Editing a nanobody against Darcynin 1

The starting design was a 122-residue nanobody modelled against Darcynin 1 from Rhodobacterales. It lay across a helical stretch of the target, with its CDR3 loop running beside a strand.

Target sequence: MTQTPARPPQTTGPAPVPLTVFLLLRARPSWLALDRSAREALAGPALAEAFGARGIRLRHFDAEAFHGRVSDIAMAEVDGPLAWHCAMERLRDSPLLARDHFEVVDILPAIEDGFRLYEAAAATLPQT

Starting design: QWQLVESGGGLVQAGGSLRLSCTASGFTVSSYGQGWYRQTAGNEREWVAFISRGGTTNYADSVKGRFTISRDNAKNTVYLQMNSLKPEDTAVYYCATFDISTEDGGEIYFYWGQGTPVTVSS

This is the structural model for those sequences.
């Protein structure tokens, strides 16, 4: 029974209202033909350049059992649309997209718990 | 907690060699992937080399044949051997560790060292 050491936080410091972006991907045959080590050697550099170097937190979900076209979902927390644009530009130039290992099926930006944020903003409006 | 400390940077003449070290504490380097990155002033951080937990290596085209990434598990250290150095290799070099395994659930972690400067004079 092995205890995993505590992982450090990926970013620290003040953040604006986060934008959550769901990147819906389909793995292509060229990706499926790779072994695990080869996949890591391609994905590691690509994700670190696009997301890790920008302090963007990232989660991965397997979707192939639940959807006919989407195999993978990446959930990213970004500081706004420009941060996402820069990360996505870097990812499009990476081997993951530029060598057709994955197809982008959809990009779904959202605000986590947006009604609570709306209520907080409404509470600061002037009262006459 | 987790720390990565780079060392071995400095001033070297073009054509020379330098070995960078990245010593980890708080975790075991063989349990994760590691990479070397570099950054020049006013530019984004650029990937240089990668070693997977299983030992598979990959390199940026600009350094293939000149740079070698390796890992010494007994010293919990990752190395970047840089040969045939060029002025365009001048940068701050960063070590990173990350976990992109699907075995542990969803969150992908990136952790960076503080960087070590390398200057290659013409």

All structures and outcomes here were computed from predicted interfaces, and none was measured. Residues are numbered sequentially along each chain, not by an antibody scheme.

Binder residues Tyr37, Trp47, Phe50, Phe98, Phe110 and Trp112 covered the helical surface from target Glu40 to Ala53. In CDR2, Ser52 and Thr56 hydrogen-bonded to target Ser37, and Arg53 formed a salt bridge with target Glu40. In CDR3, Gly106 and Ile108 paired backbone to backbone with target His60 and Leu58, while Glu107 formed a salt bridge with target Arg57. Framework Glu44 paired with target Arg54 and Arg90. Each step was compared with the best design so far, called the reference.

Step 1. In the Ile108 to Leu variant, predicted recognition of the target was far poorer. Ile108 had rested against target Leu58 and hydrogen-bonded to its backbone, whereas the variant could not be placed reliably. Isoleucine branches close to the backbone and favors an extended chain, so it may have supported the strand pairing better than leucine. The edit was dropped.

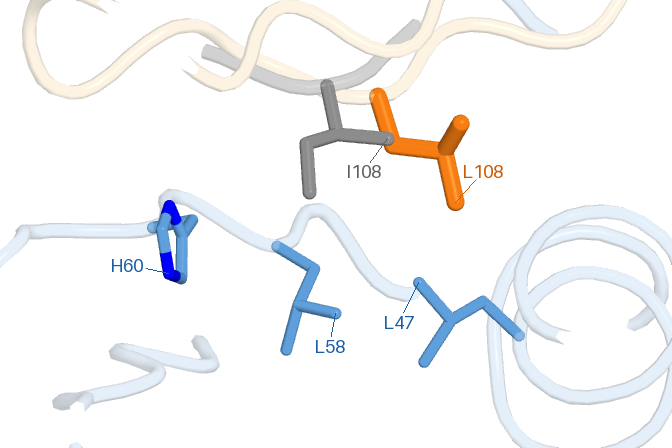
Ile108 to Leu, with the old side chain in gray, the new one in orange, and target Leu47, Leu58 and His60 in blue. In every panel, a dashed line is a polar contact in that particular model; only those that persist from model to model count as bonds in the text.

Step 2. With Ile108 to Trp, predicted binding weakened, and the starting design remained the reference. Again no dependable pose emerged. Tryptophan is much larger than isoleucine and also lacks its early branch, suggesting that hydrophobicity alone was not enough beside target Leu58.

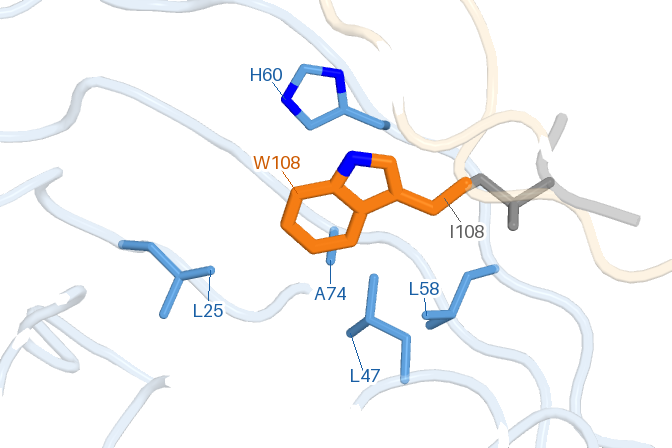
Ile108 to Trp, with target Leu25, Leu47, Leu58, His60 and Ala74.

Step 3. The variant with Phe50 to Lys and Tyr109 to Asp was expected to bind far less tightly than the reference. Phe50 had covered target Glu40, Ala41 and Pro45, and Tyr109 had leaned on target Arg7. Although the new charges looked complementary to those neighbors, the variant's placement was uncertain. Losing a ring over a largely nonpolar patch was a plausible cause, but the edits were not separated. Neither was kept.

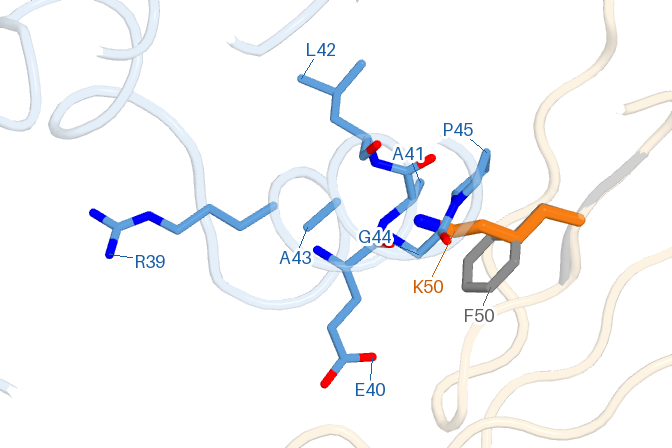
Phe50 to Lys, overlaid on the earlier design's pose, with target Arg39 through Pro45.

Step 4. In the variant with Phe50 to Tyr and Gly106 to Tyr, computed recognition was far poorer, and both edits were discarded. There was no trustworthy pose to inspect. The added hydroxyl at position 50 may have fitted badly against the helix, or a bulky side chain at 106 may have disturbed the backbone bond to target His60.

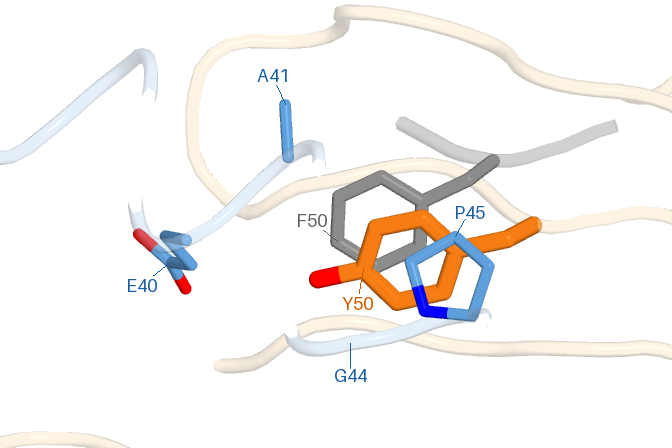
Phe50 to Tyr, with target Glu40, Ala41, Gly44 and Pro45.

Step 5. With Ser52 to Ala, predicted binding improved. Serine had hydrogen-bonded to target Ser37, while alanine nestled against both target Ser37 and Glu40. The backbones of binder Gly33 and Thr56 gained hydrogen bonds to target Glu40 and Ser37, respectively, and Phe50 reached target Gly44, although binder Arg45 lost its backbone bond to target Arg90. Removing the hydroxyl seemed to let the loops settle more closely on the helix. This variant became the reference.

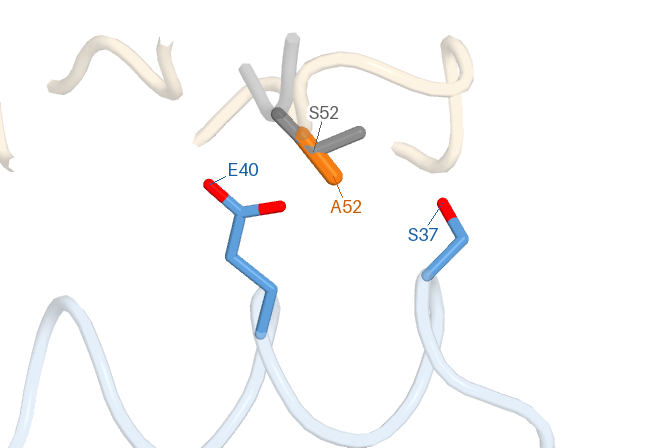
Ser52 to Ala, with target Ser37 and Glu40.

Step 6. The variant with Gly55 to Asn and Phe110 to Gln was expected to bind far less tightly than the reference. Gly55 had only grazed target Ser37, but Phe110 had lain over target Leu47, Ala48 and Gly52. A polar amide is a poor match for that surface, making Gln110 the likelier cause, though paired edits and an unreliable pose left this open. Both were dropped.

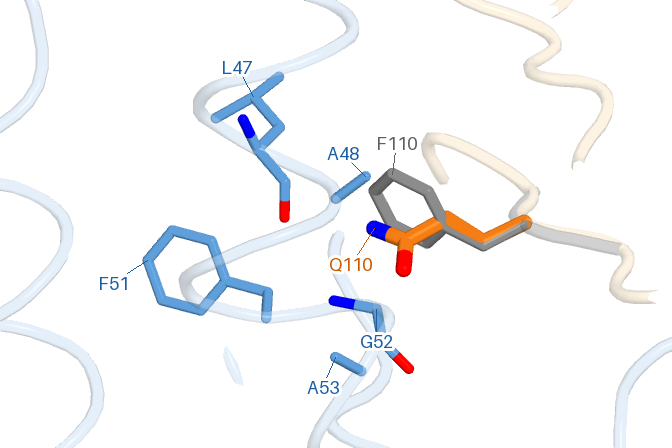
Phe110 to Gln, overlaid on the earlier design's pose, with target Leu47, Ala48, Phe51, Gly52 and Ala53.

Step 7. In the variant with Phe50 to Arg and Glu103 to Asp, predicted recognition was far poorer, so the reference stood. Glu103 had made no lasting contact, whereas Phe50 had spanned target Glu40, Ala41, Gly44 and Pro45. As with the other replacements of Phe50, no convincing pose was found. The pattern suggested that this patch preferred a plain aromatic ring, although each replacement had come with a second edit.

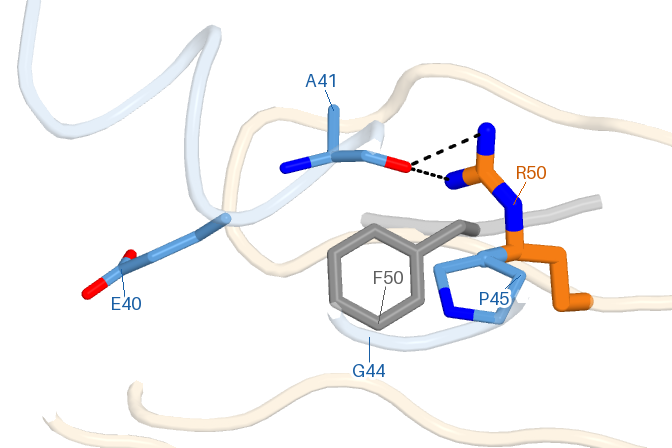
Phe50 to Arg, with target Glu40, Ala41, Gly44 and Pro45.

Step 8. With Ser101 to Asp and Tyr109 to Asn, modelled binding held about steady. Position 101 had no stable contact before or after. Tyr109, which in this reference touched target Thr4, gave way to an asparagine with no regular partner, so its contact near the target's N-terminus appeared dispensable. The edits were not carried forward.

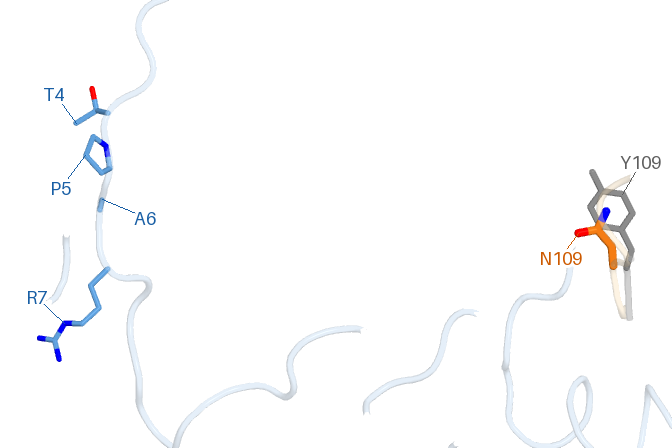
Tyr109 to Asn, with target Thr4, Pro5, Ala6 and Arg7.

Step 9. The Gly54 to Ser variant was expected to bind less tightly than the reference. Glycine had only brushed target Ser37, and serine formed a hydrogen bond to it. However, binder Gly33 lost its backbone bond to target Glu40, Ala52 came off target Ser37, and Trp47 lost its packing against target Glu49. The new bond apparently did not repay the disturbance around it, and the edit was dropped.

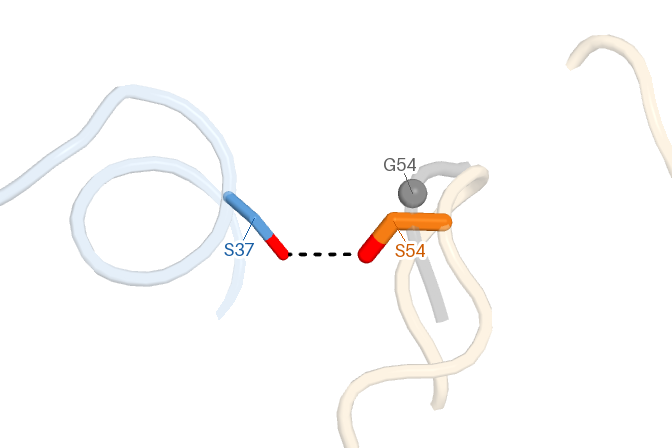
Gly54 to Ser, with target Ser37.

Step 10. In the variant with Tyr32 to Asn and Phe98 to Val, predicted recognition was far better. Position 32, in CDR1, only skimmed target Glu40 in either form. Phe98 had rested on target Ala48, whereas the smaller valine met target Gly44. In CDR2, Ala52 gained packing against target Ala41, and Arg53 against target Glu40. Shedding bulk may have let the helix seat more snugly, but neither edit could be credited alone. Both entered the reference.

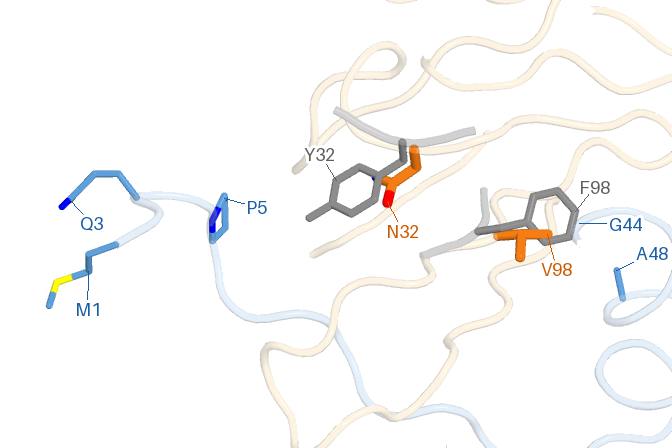
Phe98 to Val and Tyr32 to Asn, with target Met1, Gln3, Pro5, Gly44 and Ala48.

Step 11. With Gly54 to Pro and Tyr111 to Ser, computed binding weakened, and neither edit was kept. Position 111 had no consistent contact either way. Proline pressed against target Ser37. Binder Ile100 gained contact with target Glu40, but that glutamate lost its hydrogen bond to binder Gly33 and its packing with binder Phe50 and Arg53. As in step 9, closer engagement of target Ser37 from position 54 seemed to loosen the hold on target Glu40.

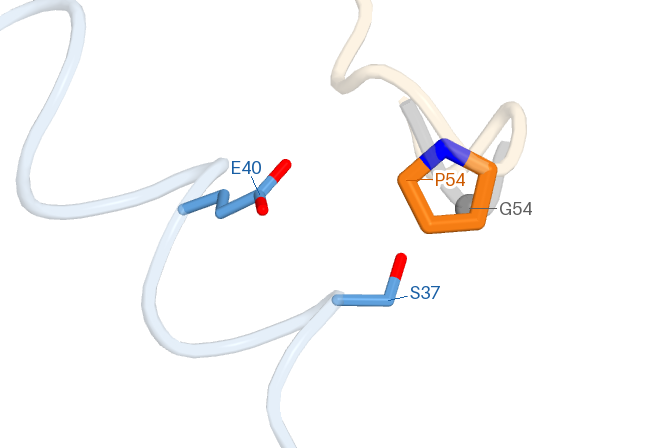
Gly54 to Pro, with target Ser37 and Glu40.

Step 12. The variant with Gly26 to Val and Tyr111 to Leu was expected to bind about as well as the reference. Neither position engaged the target steadily before or after, and a new contact between binder Ile100 and target Glu40 brought no evident benefit. The reference was unchanged.

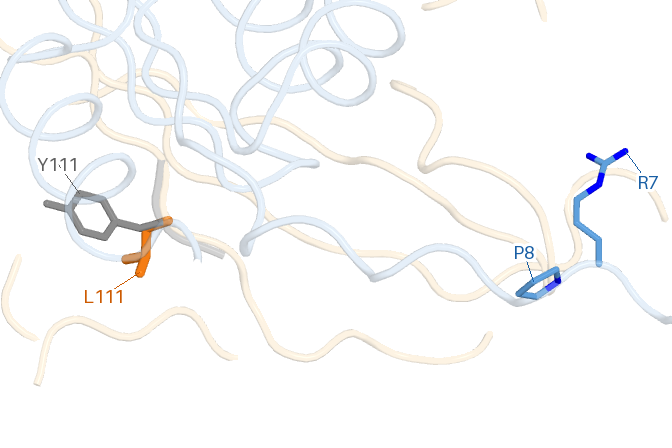
Tyr111 to Leu, with target Arg7 and Pro8.

Step 13. In the variant with Glu103 to Ala and Phe110 to Ser, modelled recognition was poorer. Position 103 still had no steady partner. Serine at 110 kept contact with target Ala48 but no longer reached target Leu47 or Gly52. Binder Tyr37 traded packing against target Ala48 for a hydrogen bond to the backbone of target Pro45, and Trp47 lost packing against target Glu49. New contacts from Val98 and Ile100 did not compensate. Together with step 6, this pointed to a need for a broad nonpolar side chain at 110. Both edits were dropped.

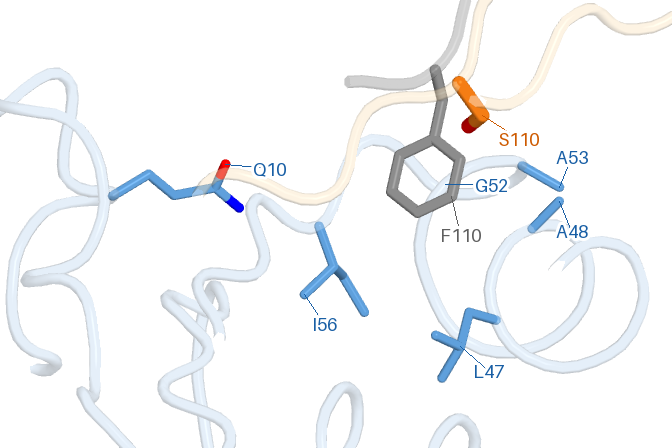
Phe110 to Ser, with target Gln10, Leu47, Ala48, Gly52, Ala53 and Ile56.

Step 14. With Glu103 to Arg, predicted binding was essentially unchanged, and the edit was not retained. Neither side chain held a target contact, though Ile100 again picked up target Glu40. Tolerance of a charge reversal here suggested that the losses in steps 7 and 13 came from replacing the phenylalanines.

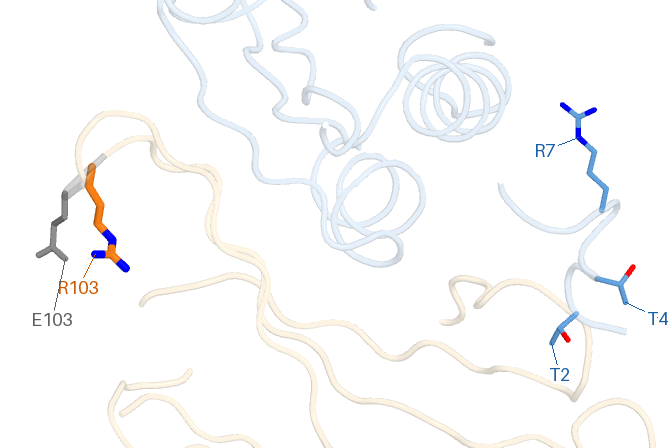
Glu103 to Arg, with target Thr2, Thr4 and Arg7.

Step 15. The variant with Gly54 to Glu and Tyr109 to Arg was expected to bind more tightly than the reference, and replaced it. Glu54, like the glycine, only grazed target Ser37. Tyr109 had by now no stable contact, and Arg109 lay near target Arg57, normally an unfavorable pairing of like charges. Binder Tyr37 gained packing against target Pro45, while Ala52 and Thr56 lost contact with target Ala41 and Thr56 lost its backbone bond to target Ser37. These contacts did not explain the gain, though the bond from Gly33 to target Glu40, lost in steps 9 and 11, survived.

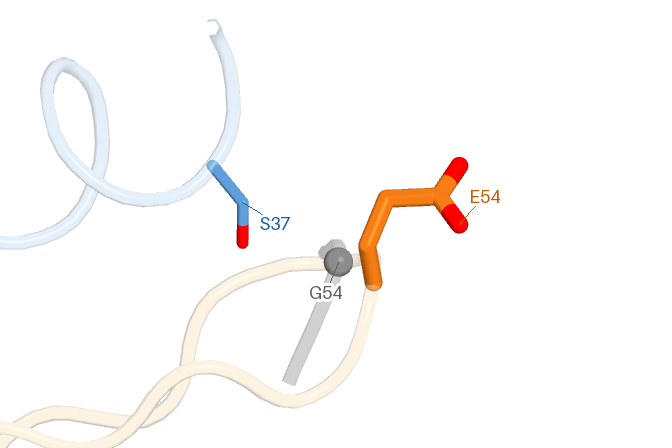
Gly54 to Glu, with target Ser37.

Step 16. In the Asp104 to Thr variant, predicted recognition was intact. Aspartate had made only glancing contact with target Arg59, and threonine had no steady partner, so the negative charge appeared to contribute little. The reference kept Asp104.

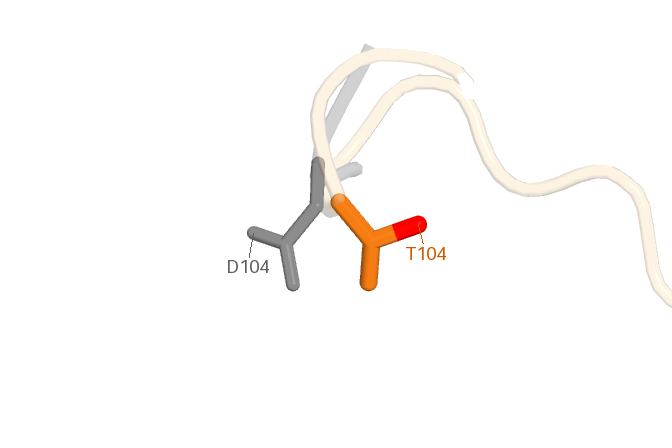
Asp104 to Thr, with no target residue near enough to be drawn.

Step 17. With Asp104 to Glu, computed binding held about steady. The longer acidic side chain did not turn the marginal contact with target Arg59 into a salt bridge or find another lasting partner. The edit was not adopted.

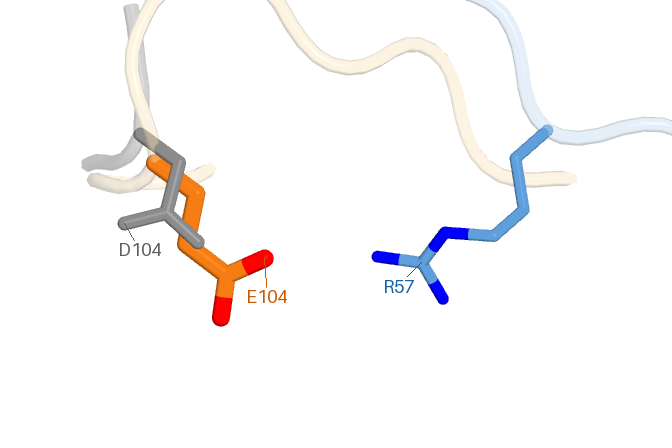
Asp104 to Glu, with target Arg57.

The best design overall came from step 15 and carried Tyr32 to Asn, Ser52 to Ala, Gly54 to Glu, Phe98 to Val and Tyr109 to Arg. It was predicted to bind far better than the starting design, with a confidently modelled interface.

Final design: QWQLVESGGGLVQAGGSLRLSCTASGFTVSSNGQGWYRQTAGNEREWVAFIAREGTTNYADSVKGRFTISRDNAKNTVYLQMNSLKPEDTAVYYCATVDISTEDGGEIRFYWGQGTPVTVSS

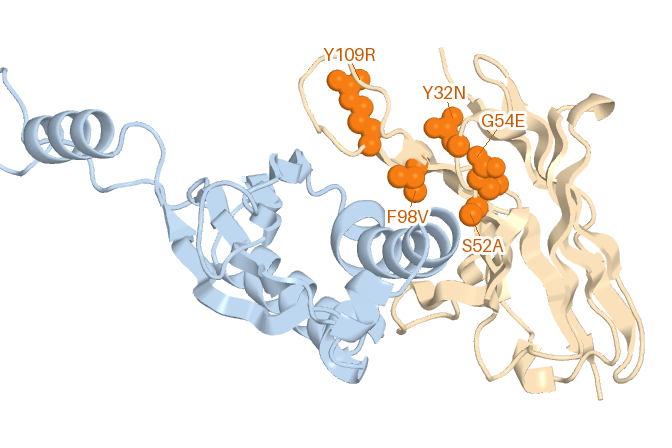
The final complex, with the target in pale blue, the binder in pale orange, and side chains that differ from the start as orange spheres.

Against this target, the predictions favored aromatic cover over the helical surface: binder Phe50 on target Glu40, Ala41, Gly44 and Pro45, and binder Phe110 on target Leu47, Ala48 and Gly52. Along the strand they favored isoleucine at binder position 108, with Gly106 retained for the neighboring backbone bond. Binder Tyr37, Trp47 and Trp112, and the salt bridges from binder Glu44, Arg53 and Glu107, also carried the interface but were never varied. Elsewhere on the binder, smaller residues fared better: alanine at 52, and valine at 98 together with asparagine at 32. Glu54 and Arg109 were favored as a pair, while positions 26, 101, 103, 104 and 111 tolerated change. The predictions argued against polar or charged replacements for Phe50 and Phe110, against leucine or tryptophan at 108, and against gaining a contact with target Ser37 at the cost of the backbone hydrogen bond from binder Gly33 to target Glu40.